Substitutions in a nanobody against a Streptomyces subtilisin inhibitor domain

The target is a subtilisin inhibitor domain-containing protein from Streptomyces laurentii: MTLFSSPRTALSRLLLPAAALLLTVPAAPAHASGNWVQATVTDATGGSTTARLTCSPPQGHPHAAEACKQLAAVQGQISAIPADTSVSCGAVYDPVTASASGVWDGHRITYKKTFSNACLMRASTRAVFALDA

The starting binder is a nanobody, numbered sequentially rather than by an antibody scheme: DVQLVESGGGVVQPGGSLRLSCVASGYISNIVTMGWYRQAPGKEREKVAHIAVNGNTRYADSAKGRFTISRDESKNTVYLQMNSLRPEDTAAYYCRAIDFSTFKYYWGQGTLVTVSS

Folding the sequences together gives this model.
Amino acid sequence: MTLFSSPRTALSRLLLPAAALLLTVPAAPAHASGNWVQATVTDATGGSTTARLTCSPPQGHPHAAEACKQLAAVQGQISAIPADTSVSCGAVYDPVTASASGVWDGHRITYKKTFSNACLMRASTRAVFALDA
Amino acid sequence: DVQLVESGGGVVQPGGSLRLSCVASGYISNIVTMGWYRQAPGKEREKVAHIAVNGNTRYADSAKGRFTISRDESKNTVYLQMNSLRPEDTAAYYCRAIDFSTFKYYWGQGTLVTVSS
């Protein structure tokens, strides 16, 4: 009775299913086939802040839900985001570069633009580059 | 609210052409994206093409090279020029608009396109 019910036998059986679990490793990101964007803001000193935004569900970004709604409205085309013309930005020159890469509805997206200051970046890109660094 | 009115659907032979129109009216100052979707009998609605306010366009693979989306900014009208039509293009075609301030999606009632010999 002792050898046939040993915990070692049960552990061996669990280890064998580990191989079957490897066959399911694929839970690896239903290929992250959802909508996502990696956004980076680089300041004049070369310092940068990066967030990886996902949208199903919205996570990984300080303003994930809002950024996802704004991207959905332009179908992932960041350059199509309408600027907020109600914002008055000063003429201070302190350049920032907004850059992004990702996938939206199965299409690769890229974006890069340098703004004269962060206010102009926020007015032009809304929440997408609001990375709160 | 926003209203979308489609027109230009009809019956056409394979290889023919149709031009669909979608006129947007109402509170349209915040509409940022307009596009065309279609639904064939027994199928899910699928994107055909869209155009953003900055003029950027995108097409489904099935539409590339045959269909052209365009916009007349002065009349708040979006067109879908459909060339080299095939029986597989038979569907109800719907216009969709997206408001950037409310994130509401608006749909037209649809226009029927039938491609048959």

All structures and binding outcomes here are computed, not measured.

The binder's CDR3 lies against a target helix, with I98, F100 and F103 all touching target A73. In CDR1, V32 packs on target A73, V74 and P82, while T33 hydrogen-bonds to the A73 backbone. CDR2 reaches target Q75, S79, A80 and H107, and framework K47 pairs with target Q75 and D105. Each variant is compared with the parent sequence, the best design so far.

Variant 1. With R96L, affinity for the target will probably fall sharply. Binder R96 in CDR3 only grazes target Q75, yet the leucine variant has no reliable docked position. So slight a contact does not explain the loss; the arginine may support the loop's shape.

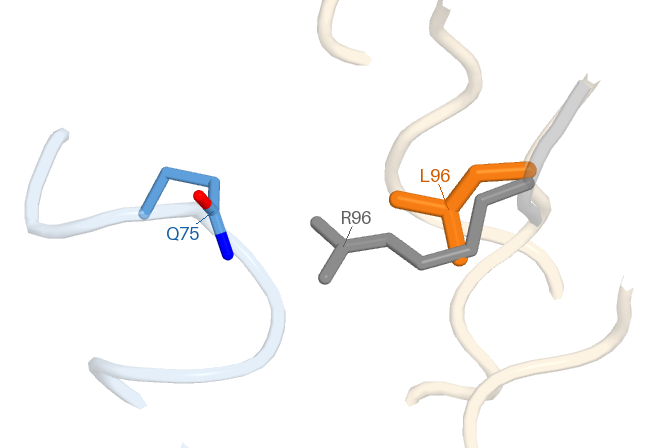
R96L overlaid on the parent's pose near target Q75, with the old side chain gray, the new one orange and target residues blue. Throughout, dashed lines are the polar contacts of just the one model drawn; the description keeps to bonds found in a majority of the models.

Variant 2. Relative to the parent sequence, T57G is predicted to strongly disfavor complex formation. Binder T57 hardly reaches target Q77, but with glycine no convincing complex emerges. Added backbone flexibility in CDR2 is a possible cause.

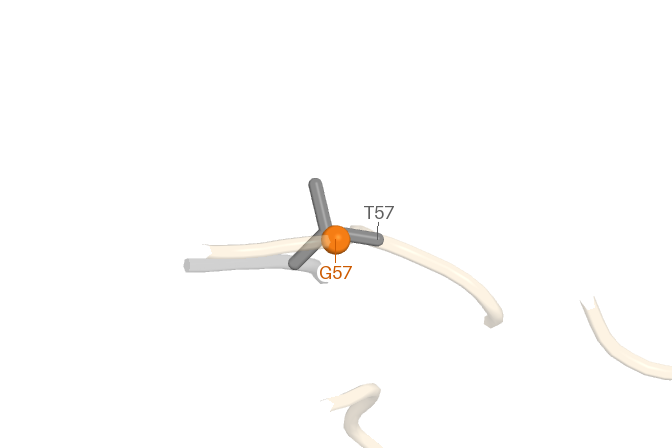
T57G overlaid on the parent's pose, with no target residue close enough to draw.

Variant 3. The I98V variant is expected to associate more readily than the parent sequence. Both side chains pack on target A73, but valine is one carbon smaller and may let the binder settle differently. Binder H50 gains a hydrogen bond to target Q77 and R58 packs on the same glutamine, while K47 loses both its partners. I98V is carried forward.

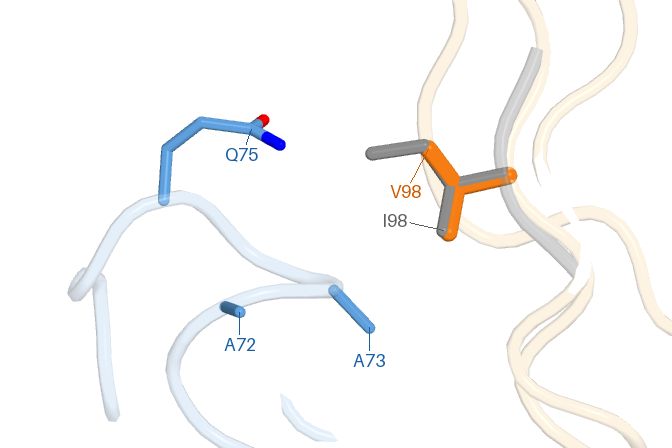
I98V beside target A72, A73 and Q75.

Variant 4. Against the parent sequence, V98I/Y105R likely loses heavily on binding. Binder V98 packs on target A73 and Y105 brushes A72 and A73; the variant cannot be placed with confidence. Since the starting design docks with isoleucine at 98, suspicion falls on the charged arginine, though it is not tested alone.

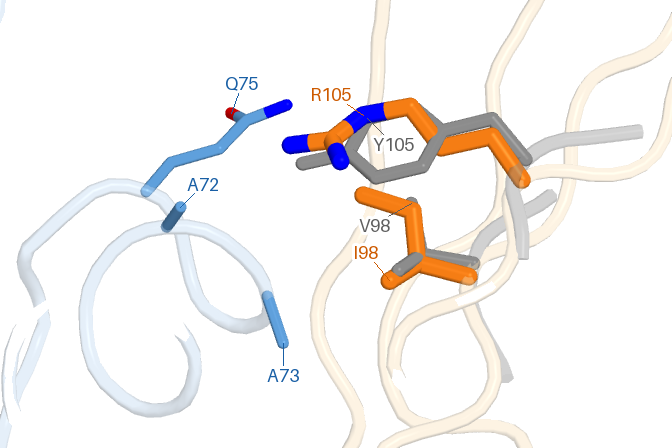
V98I/Y105R beside target A72, A73 and Q75.

Variant 5. F103P versus the parent sequence gives a large predicted binding advantage to the parent. The binder's phenylalanine covers K69, Q70 and A73 on the target helix. Proline removes that broad ring and constrains the CDR3 backbone, either of which could explain why no dependable complex forms.

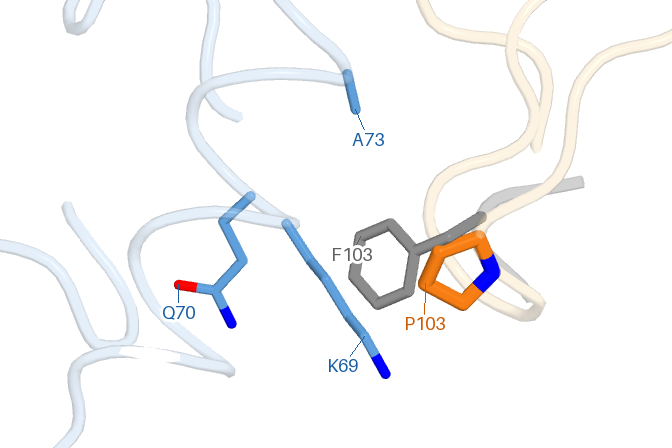
F103P overlaid on the parent's pose near target K69, Q70 and A73.

Variant 6. Put simply, H50W makes the modelled binder stick more tightly. Histidine at this CDR2 position packs on target Q75 and hydrogen-bonds to Q77. The larger tryptophan spreads over V74, Q75 and Q77 and hydrogen-bonds to Q75, plausibly filling the space better. Binder K47 also regains its salt bridge with target D105. H50W joins the parent sequence.

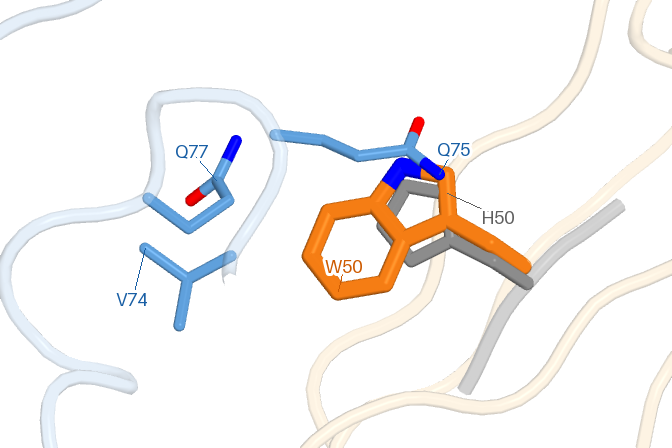
H50W beside target V74, Q75 and Q77.

Variant 7. With T33M/R58I, affinity will probably increase. At binder position 33, methionine gives up threonine's hydrogen bond to the target A73 backbone, keeps the packing on V74 and adds Q75. At 58, isoleucine trades arginine's contact with target H107 for Q75 and Q77. Binder V32 lets go of A73. Nonpolar packing along the glutamine side chains may drive the gain, but this variant cannot divide the credit. Both substitutions are kept.

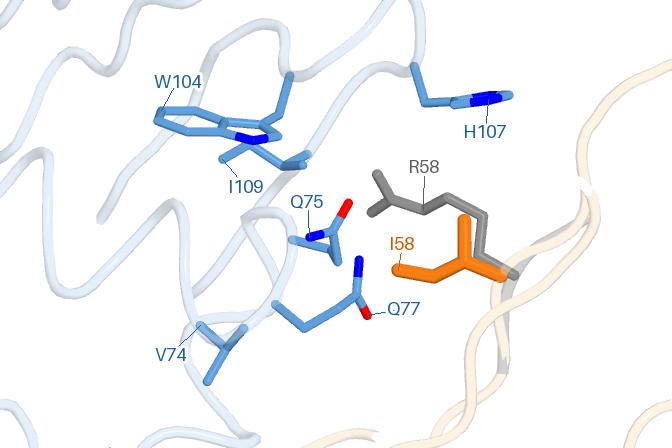
R58I with nearby target residues including Q75, Q77 and H107.

Variant 8. Relative to the parent sequence, V32I/Y105S seems to strongly disfavor complex formation in the model. Isoleucine at 32 packs on target V74 and P82 just as valine does. Binder Y105 by now hydrogen-bonds to the backbone of target A72 and A73, whereas the short serine makes no lasting contact. That loss is the likelier cause, although crowding by isoleucine is not excluded.

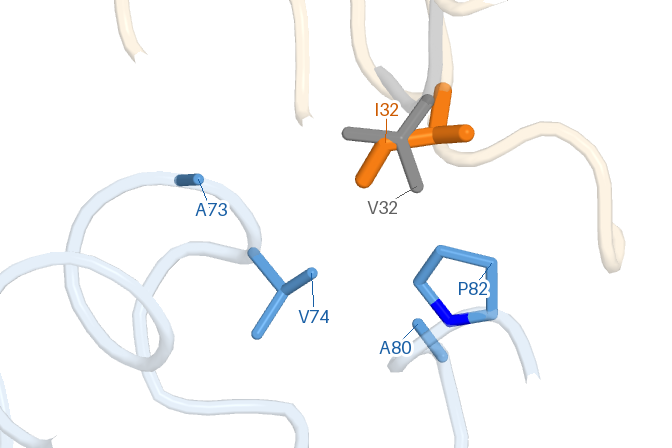
V32I beside target A73, V74, A80 and P82.

Variant 9. The M33R variant is predicted to associate far less readily than the parent sequence. Methionine lies against target V74 and Q75, and with arginine the binder finds no settled position. This partly nonpolar spot probably cannot accommodate a bulky charged group.

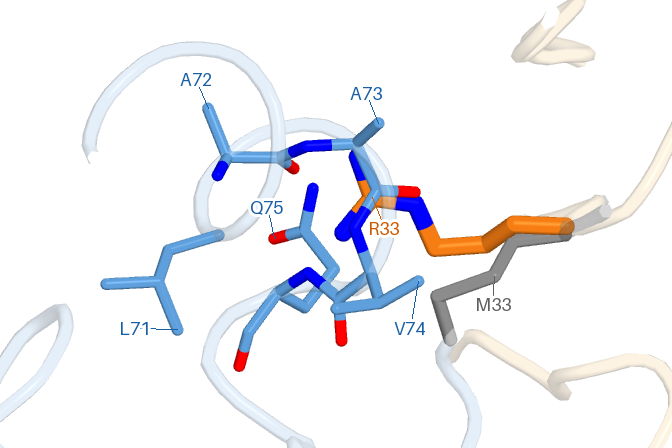
M33R overlaid on the parent's pose near target L71 through Q75.

Variant 10. Against the parent sequence, M33N/F100L likely loses on binding by a wide margin. Binder M33 packs on target V74 and Q75, while F100 nestles among Q70, A73, V74, I81, P82 and R126. The variant yields no trustworthy complex. Asparagine is shorter and more polar than methionine, and leucine lacks the flat ring, so either could be responsible.

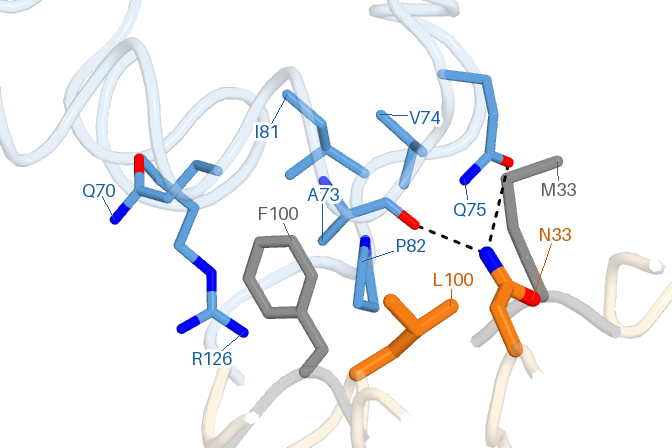
M33N/F100L among target Q70, A73, V74, Q75, I81, P82 and R126.

Variant 11. W50H/F100S versus the parent sequence leaves the parent far ahead in predicted binding. Histidine shrinks the binder's ring on target Q75, and serine would largely vacate the pocket that F100 fills around target V74, I81 and P82. No credible binding position results, and this pair alone does not show which change matters.

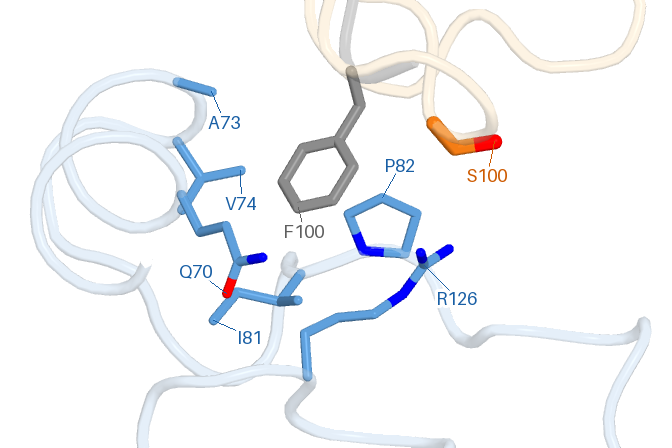
F100S among target Q70, A73, V74, I81, P82 and R126.

Variant 12. Put simply, I58E/F103R is expected to make the binder stick much less tightly. Binder I58 packs on target Q75 and Q77, and F103 on K69, Q70 and A73; the variant has no well-defined docking. Both nonpolar contacts become charged, and arginine could be repelled by target K69, but the effects are not separable.

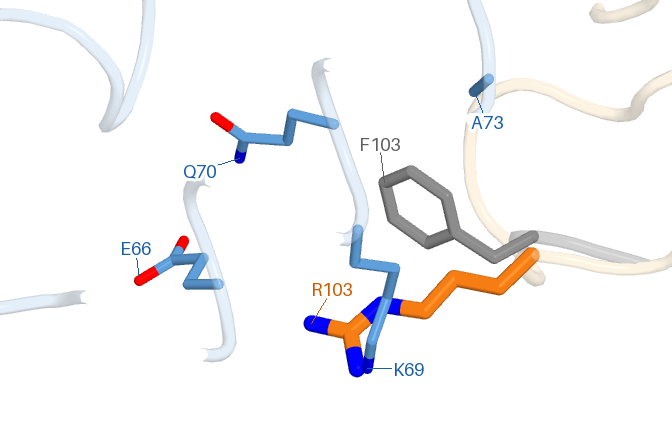
F103R overlaid on the parent's pose near target E66, K69, Q70 and A73.

Variant 13. With W50H alone, affinity will probably stay about the same. In this parent, tryptophan packs only on target Q75. Histidine keeps that contact and adds a hydrogen bond to it, and binder K47 also packs there. Tryptophan's earlier advantage thus seems to depend on its neighbors, and F100S becomes the probable cause of the loss in variant 11. The parent sequence keeps W50.

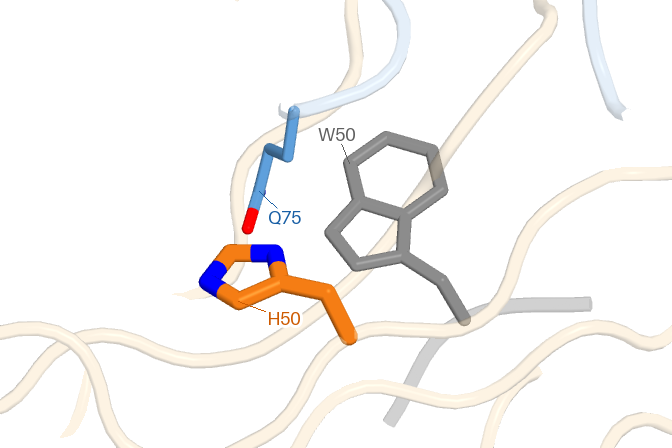
W50H beside target Q75.

Variant 14. Relative to the parent sequence, Y105P is predicted to strongly disfavor complex formation. The tyrosine's hydrogen bonds to the backbone of target A72 and A73 vanish, proline holds no stable contact, and binder V32 slips off target V74. As with serine, the replacement probably cannot reach the helix; proline may also distort CDR3.

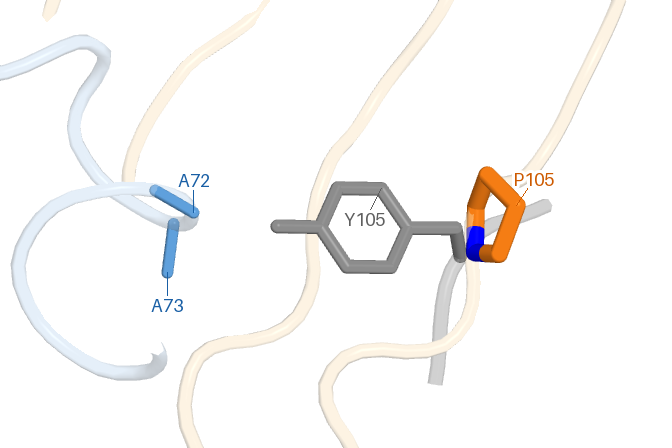
Y105P beside target A72 and A73.

Variant 15. The I58R variant is expected to associate less readily than the parent sequence. Arginine still packs on target Q77 but loses isoleucine's contact with Q75. This reversion suggests that the compact nonpolar side chain contributes to the gain in variant 7.

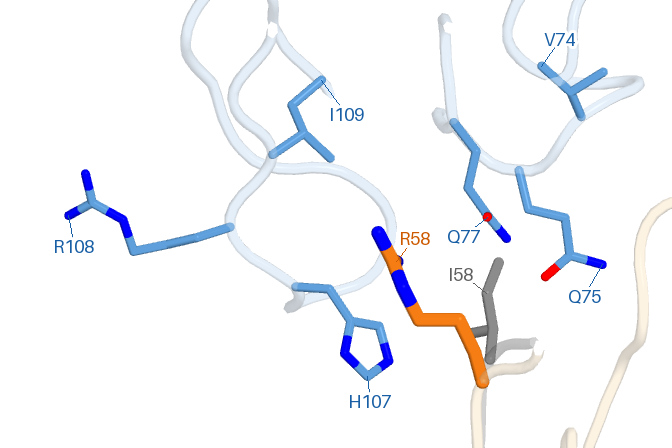
I58R with nearby target residues including Q75, Q77 and H107.

The best design is variant 7, carrying T33M/H50W/R58I/I98V, with a confidently modelled interface and far better predicted binding than the start: DVQLVESGGGVVQPGGSLRLSCVASGYISNIVMMGWYRQAPGKEREKVAWIAVNGNTIYADSAKGRFTISRDESKNTVYLQMNSLRPEDTAAYYCRAVDFSTFKYYWGQGTLVTVSS

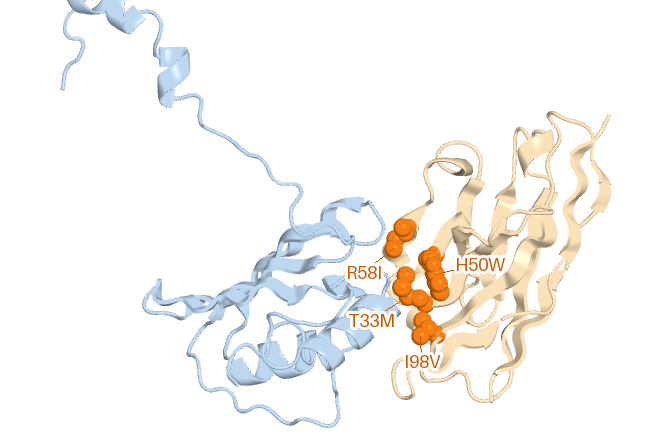
The final complex, with the target pale blue, the binder pale orange and side chains that differ from the start as orange spheres.

Against this target, the predictions favor a binder that covers the helix from K69 to V74 with aromatic CDR3 side chains: F103 on its face, F100 in the pocket extending to target I81 and P82, and Y105 hydrogen-bonding to its backbone. Valine is preferred to isoleucine at binder position 98. Around target V74, Q75 and Q77, they favor uncharged packing from binder M33 and I58, with tryptophan or histidine at 50. Binder V32 packs on target V74 and P82, while K47, N54 and N56 supply polar contacts to target D105 and S79, though these three are never varied.

The predictions argue against arginine at binder position 33 or 58, proline at 103 or 105, and probably any shrinking of the CDR3 aromatics. They also favor leaving binder R96 and T57 in place, despite how little either touches the target.